# Designing a minibinder against Blastocystis transcriptional coactivator p15

The target was transcriptional coactivator p15 from Blastocystis, or possibly one domain of it.

Target sequence: MQQRICSICCRISRSPVWKRSFAWISEPRYDDEYGWMISISSRKAVTVNEFRGEPSVNIREYVKLDDGRTAPTKKGIFLTEENYNALMKCEEQIKTMIEKTKKGETS

Starting minibinder sequence: MSRRIRRFLERTVRRLERRLAASPGSPDPAADQQVDNQAKFIEQFLAGNISRSEVRRRSRNRIRRHQAGMPDSPQIQELIRVNEGILRALQ

The two are predicted to dock like this:
């Protein structure tokens, strides 16, 4: 009896579908119009491209065309390298705010 | 490439560069980045760094992508017209 339950638990604990979907971000790829690109969801991507001699980072919603190519929408933000670096400096504070939000904390 | 086509492309680059220079405090840097990308694309063709067939392919793709993504943007509408003009010039 306990062996069957243990085997079932091991199979359930190895439910790779949601972990695989959650764990995987696209490989970086180069787009001939938008530069380096990583998809972070089905509709959102981060791109890195040059603008006026400086790197830029876009975090933006993209639409997918019939041929599998994507196009940026107005839903997003253009970040300078300085903006991006500032955002990354806030990473741990953002993680804390996320955990507080999950717990219903406001302070 | 013909002298007429070269002059058309050079005028187009100058027009795009003037648009970027006229708005130093850009309210829409993402759209301005697309204008800059277009100018660089045309300059690569003028320099002989990309083939005629590649320019045609990328120009067709840009029209479709612009129409799908930000069709309301005046900069994007101009870029659609620019790429249509490139395709007509290179028929």
């Amino acid at each position: 009896m306990q062996q069957r339950i243990c085997s079932i638990c091991c199979r359930i604990s190895r439910s790779p579908v949601w972990k695989r979907s959650f764990a995987w971000i696209s490989e970086p790829r180069y787009d001939d119009e938008y530069g380096w690109m990583i998809s972070i969801s089905s509709r959102k991507a981060v791109t890195v491209n040059e603008f006026r001699g400086e790197p830029s980072v876009n975090i933006r919603e993209y639409v997918k065309l019939d041929d599998g190519r994507t196009a940026p929408t107005k839903k997003g933000i253009f970040l300078t390298e300085e903006n991006y670096n500032a955002l990354m400096k806030c990473e741990e504070q953002i993680k804390t705010m996320i955990e507080k939000t999950k717990k219903g904390e406001t302070s | 490439m013909s002298r007429r086509i070269r002059r058309f492309l050079e005028r187009t680059v100058r027009r795009l560069e003037r648009r970027l220079a006229a708005s130093p405090g850009s309210p829409d840097p993402a759209a301005d980045q697309q204008v800059d990308n277009q100018a660089k694309f045309i300059e690569q063709f003028l320099a002989g760094n990309i083939s005629r067939s590649e320019v045609r392919r990328r120009s067709r793709n840009r029209i479709r992508r612009h129409q799908a993504g930000m069709p309301d943007s005046p900069q994007i509408q101009e870029l659609i017209r620019v790429n249509e003009g490139i395709l007509r010039a290179l028929q």

All structures and changes in binding described here were computed, and none was measured.

## Charged side chains and flanking loops

The first candidate combined K40H and S73G, and it ranked lower than the starting design. Binder K40, in helix 2, had formed a salt bridge with target E50, whereas the binder's loop residue S73 only grazed target K74. Histidine is shorter than lysine and mostly uncharged at neutral pH, so it probably could not maintain that bridge. The candidate had no reliable pose, however, and the effects of its two substitutions could not be separated.

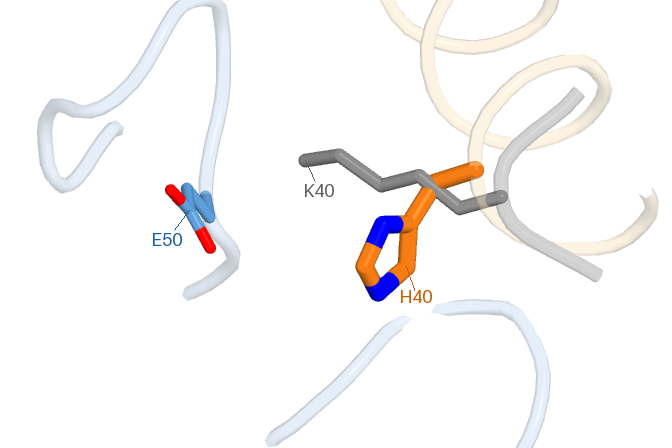
K40H beside target E50, with the old side chain in gray, the new one in orange and the target's residues in blue. These views use one predicted model apiece and draw its polar contacts as dashes; the text counts only contacts that most of the models share.

With K40Y and R62E, predicted binding was greatly reduced. Binder R62, in helix 3, had lain against target E33 and formed a salt bridge with it. Tyrosine at binder position 40 offered no positive charge to target E50, and glutamate at 62 put a negative charge where a positive one had met E33. Lost attraction and added repulsion would plausibly account for the large drop, although no dependable pose was available to check this.

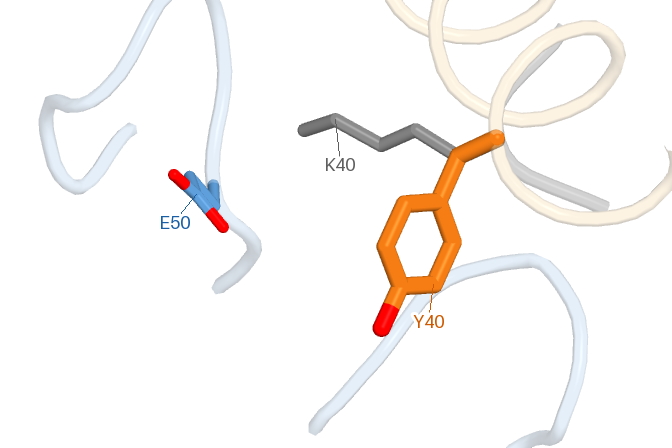
K40Y near target E50, with the variant laid onto the earlier design's pose.

The pair R65I and M70Q was disfavored by the calculation. Binder R65, in helix 3, had formed salt bridges with target D31 and D32, hydrogen-bonded to the backbone of T70, and rested against Y34, R69 and A71, despite sharing the charge of R69. Binder M70, in a loop, had lain along target P72, T73 and K74. Isoleucine has neither the reach nor the polar tip of arginine, and glutamine is less hydrophobic than methionine. Either change could have mattered, and the candidate's placement on the target was uncertain.

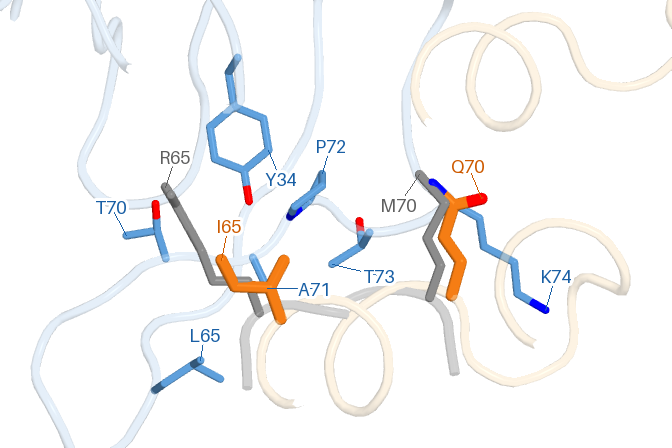
R65I and M70Q among target Y34, L65 and the stretch from T70 to K74.

P24A left predicted binding essentially unchanged. Proline at this binder loop position only brushed target R52, and alanine did the same, suggesting that the interface depended little on the proline ring. The starting design remained the running best.

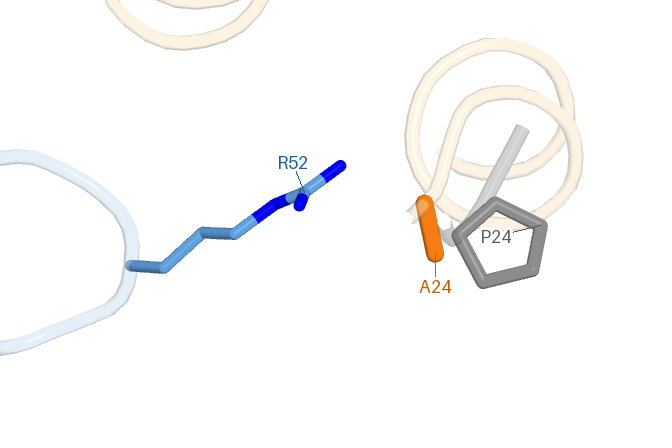
P24A next to target R52.

A candidate carrying D28E and R65L was expected to be a weaker binder. The binder's loop residue D28 had made only marginal contact with target K74, while leucine at binder position 65 could supply none of arginine's salt bridges or its side-chain hydrogen bond. No trustworthy pose emerged. Both candidates with an aliphatic residue at 65 had now ranked lower, which pointed to a need for arginine beside the target's acidic residues, though each also carried a second substitution.

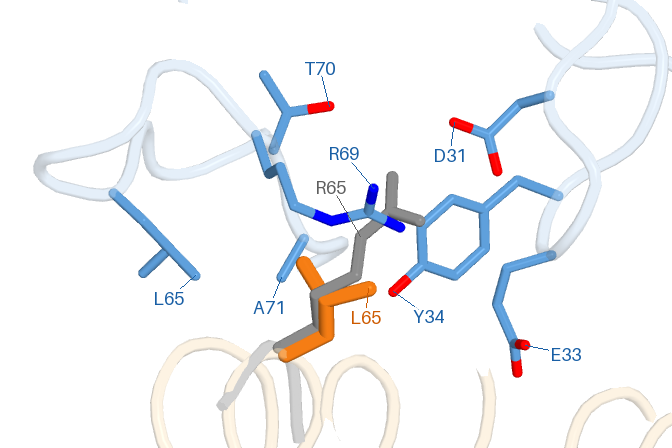
R65L with target D31, E33, Y34 and R69 to A71.

## The F51 face and the acidic loop of the target

Together, A22Q and D36E were predicted to stabilize the complex. Binder position 22, in helix 1, had no persistent contact with the target as either alanine or glutamine. In helix 2, binder D36 had rested against target F51; glutamate kept that contact and added a hydrogen bond to the backbone of target R52. Its extra methylene group probably brought the carboxylate within reach, although neither substitution was tested alone. Binder R65 meanwhile lost its salt bridge with target D32. This candidate became the running best, and both substitutions were carried forward.

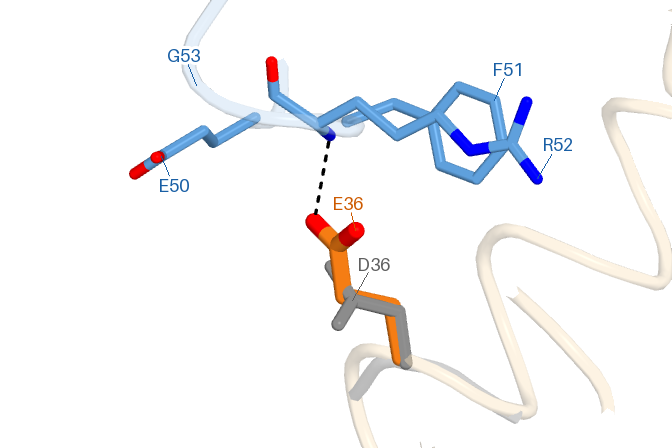
D36E beside target E50, F51, R52 and G53.

R62N ranked lower than the new running best. Asparagine in binder helix 3 still touched target E33, but a hydrogen bond replaced arginine's salt bridge. Elsewhere, binder K40 gained a hydrogen bond to the backbone of target E50, and binder Q33 lost one to target N58. The result suggested that a neutral polar group was a poor replacement for a positive charge at this acidic loop, in keeping with the earlier candidate containing R62E.

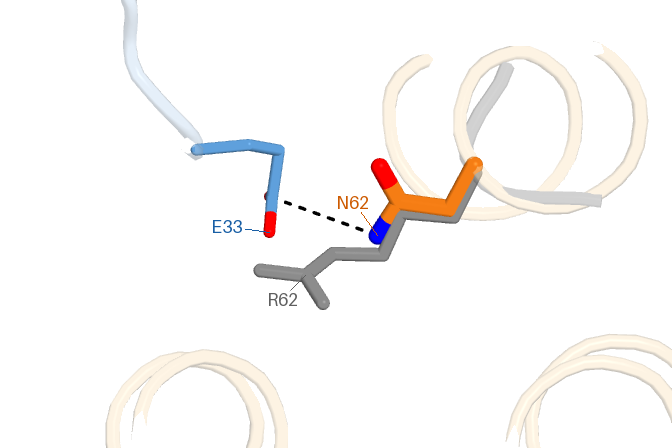
R62N facing target E33.

When Q33M was combined with R62N, predicted binding was reduced relative to the running best. Binder Q33, in helix 2, had lain against target F51 and hydrogen-bonded to S56, N58 and the backbone of E50. Methionine made contact with target N49 and F51 but formed none of those bonds, while binder N62 again offered target E33 a hydrogen bond in place of a salt bridge. Glutamine's amide appeared well suited to this polar site, but R62N was already disfavored alone, so any separate cost of Q33M remained unresolved.

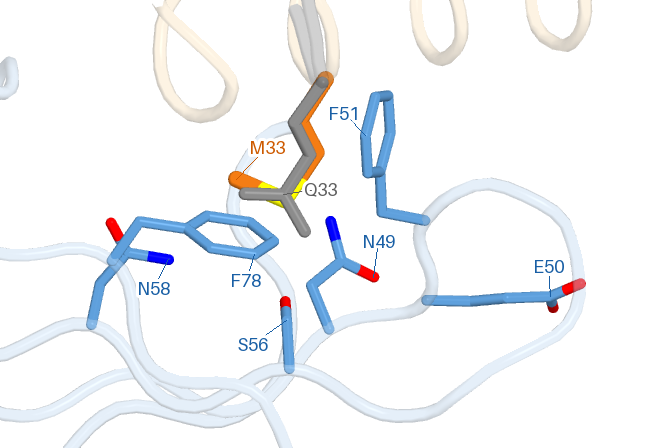
Q33M among target N49, E50, F51, S56, N58 and F78.

## Around target R52 and F78

L20D was predicted to destabilize the complex. Binder L20, in helix 1, had hydrogen-bonded to target R52 through its backbone. Aspartate preserved that bond and added a salt bridge with R52, so the contacts did not explain the outcome. Possibly leucine helped to support the binder's own structure, or an exposed ion pair repaid too little of the cost of displacing water.

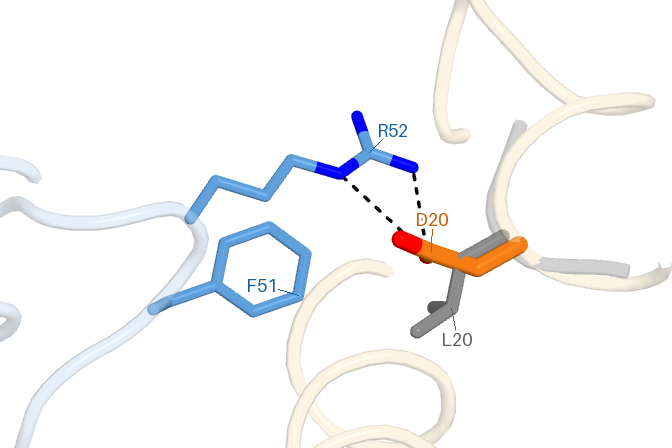
L20D near target F51 and R52.

P24Y made no appreciable difference to the ranking. In the running best, the backbone of binder P24 formed a hydrogen bond with target R52; tyrosine instead lay against that arginine. The neighboring binder residue S23 also exchanged a backbone hydrogen bond to R52 for one through its side chain. As with alanine earlier, the loop seemed to tolerate the change without benefiting, and the substitution was not retained.

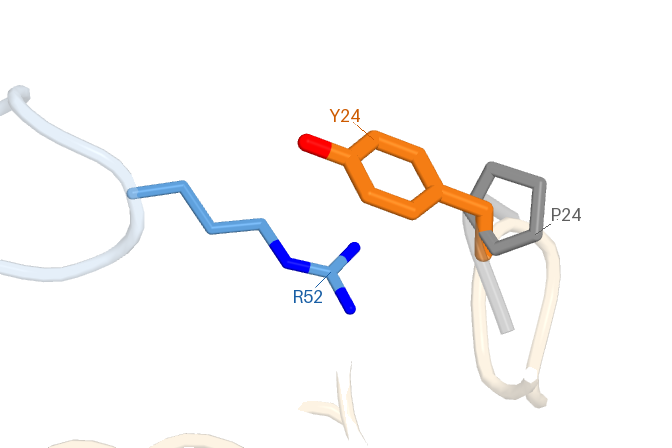
P24Y alongside target R52.

The P29V candidate was expected to be a weaker binder. Proline in binder helix 2 had contacted target F78, and valine touched both F78 and F51. Elsewhere, however, binder S23 lost its backbone hydrogen bond to target R52, and binder R64 lost contact with target L65. Proline restricts the backbone and often suits the beginning of a helix, so its replacement may have shifted the binder enough to outweigh the added hydrophobic contact.

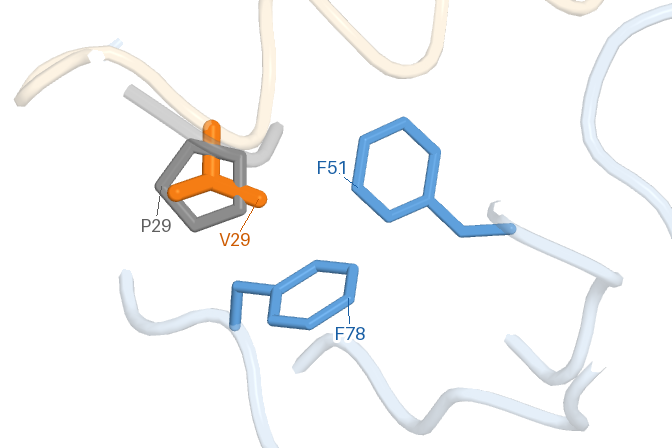
P29V against target F51 and F78.

L20E was disfavored by the calculation. Glutamate in binder helix 1 retained the backbone hydrogen bond to target R52, lay along its side chain and formed a salt bridge with it, while binder R64 lost contact with target L65. The local contacts again failed to account for the result. Because glutamate favors helices, aspartate's poor helix propensity could not explain both outcomes; losing leucine or introducing a charge was the likelier common cause.

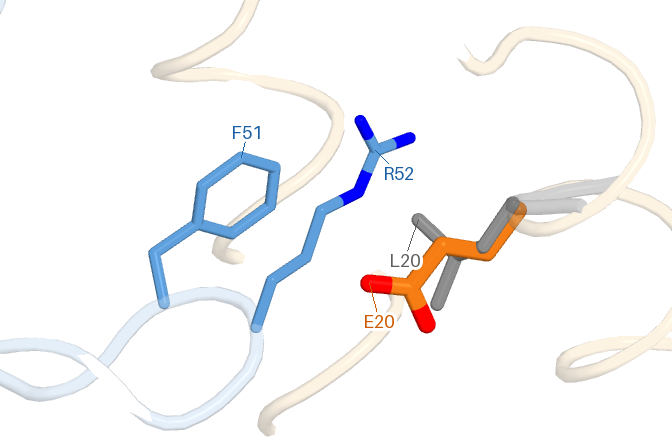
L20E near target F51 and R52.

## The target's P72 region and the contacts of helices 2 and 3

With M70Y, the design ranked about level with the running best. Methionine in this binder loop had touched target R60, P72, T73 and K74, whereas tyrosine touched only T73 and K74. The contacts with R60 and P72 therefore seemed dispensable, or were offset by the broad aromatic ring. Methionine was kept.

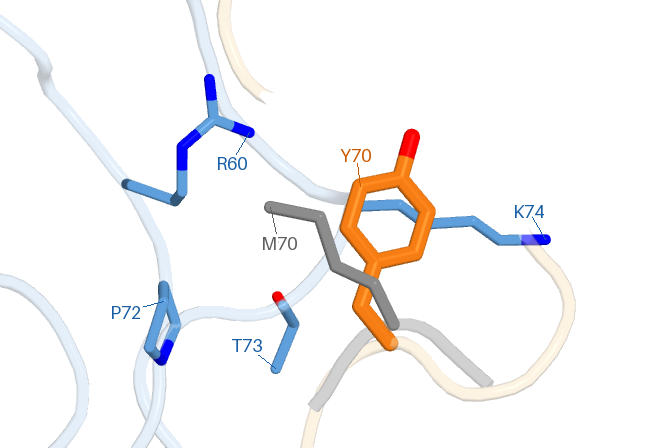
M70Y with target R60, P72, T73 and K74.

E36K and R58K together were predicted to destabilize the complex severely. Lysine at binder position 36 reversed the charge of the glutamate that had contacted target F51 and the backbone of R52. Binder R58, in helix 3, had rested on target D32, hydrogen-bonded to its backbone and formed salt bridges with both D32 and E33. Lysine keeps the charge but lacks the broad guanidinium group that lets arginine engage several partners. Without a reliable pose, the drop could not be assigned to either substitution.

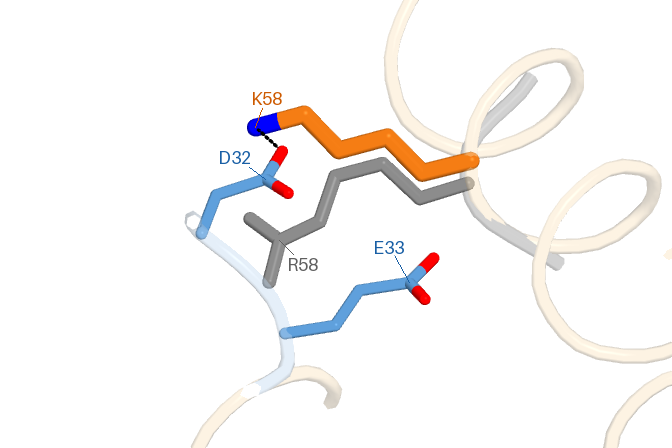
R58K at target D32 and E33.

The candidate with E36S and A68Y ranked far lower than the running best. Serine was probably too short to reproduce the contacts of binder E36 with target F51 and the R52 backbone. In helix 3, binder A68 had sat against target L65, where a tyrosine ring might not have found room. Both explanations remained tentative, since the substitutions came together and the complex could not be modelled with confidence.

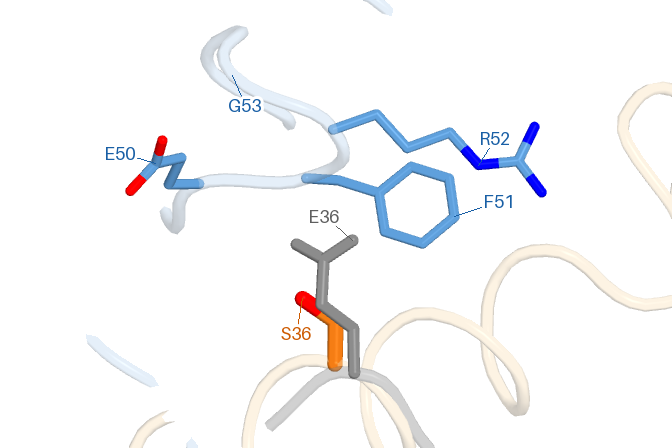
E36S beside target E50, F51, R52 and G53.

A30F improved predicted binding. Alanine in binder helix 2 had only skimmed target N58, R60 and F78, whereas phenylalanine packed against N58, R60 and P72. The ring appeared to fill space that alanine had left open, and aromatic faces generally pair well with proline rings and arginine side chains. Although binder R58 lost its salt bridge with target E33, this single substitution raised the ranking and was carried forward.

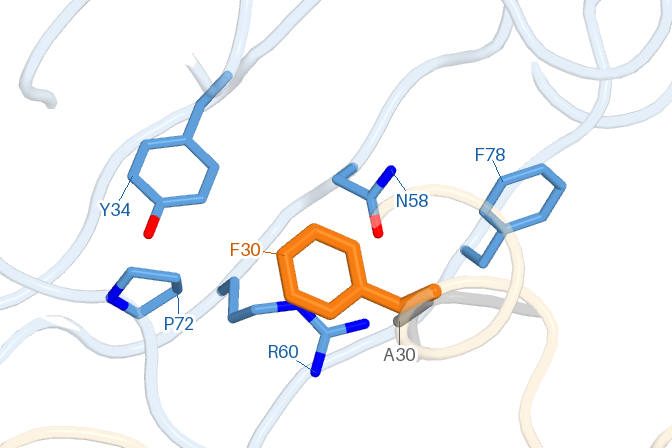
A30F among target Y34, N58, R60, P72 and F78.

## What the target asks of a binder

The best design overall carried A22Q, A30F and D36E. It ranked far higher than the starting design, and its interface was predicted with confidence.

Final minibinder sequence: MSRRIRRFLERTVRRLERRLAQSPGSPDPFADQQVENQAKFIEQFLAGNISRSEVRRRSRNRIRRHQAGMPDSPQIQELIRVNEGILRALQ

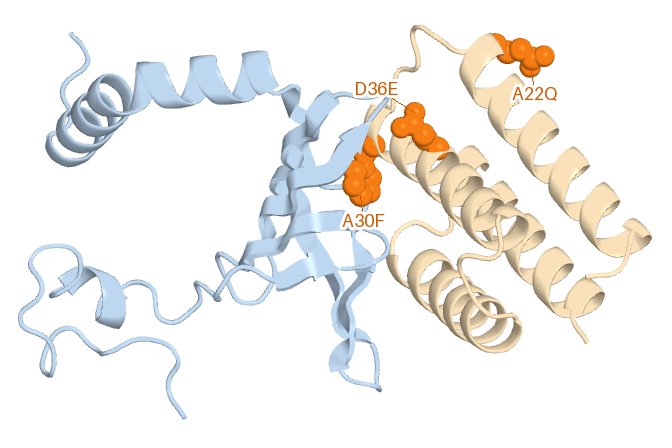
The whole final complex, with the target in pale blue, the binder in pale orange and the side chains that differ from the start as orange spheres.

Binder helices 2 and 3 carried most of the modelled interface. In helix 2, the predictions favored phenylalanine at 30 against target N58, R60 and P72, and proline at 29 against target F78. Evidence from paired substitutions was less direct, but supported glutamate at 36 for target F51 and the R52 backbone, and lysine at 40 for target E50. Glutamine at 33 provided hydrogen bonds to target S56, N58 and the E50 backbone, though its contribution was never isolated.

In helix 3, the predictions favored arginines facing the target's acidic stretch from D31 to E33. The case was clearest at binder position 62 and rested on paired substitutions at 58 and 65. Binder R64, never varied, formed a salt bridge with target D67, and the small A68 sat against target L65. The binder's loops were more tolerant, accepting alanine or tyrosine at 24 and tyrosine at 70 without predicted gain.

The calculations argued against removing or reversing the binder's positive charges opposite the target's acidic residues. They also disfavored valine at binder position 29 and either acidic residue at 20, even though each added a contact. With less certainty, they advised against lysine or serine at binder position 36 and a bulky residue at 68.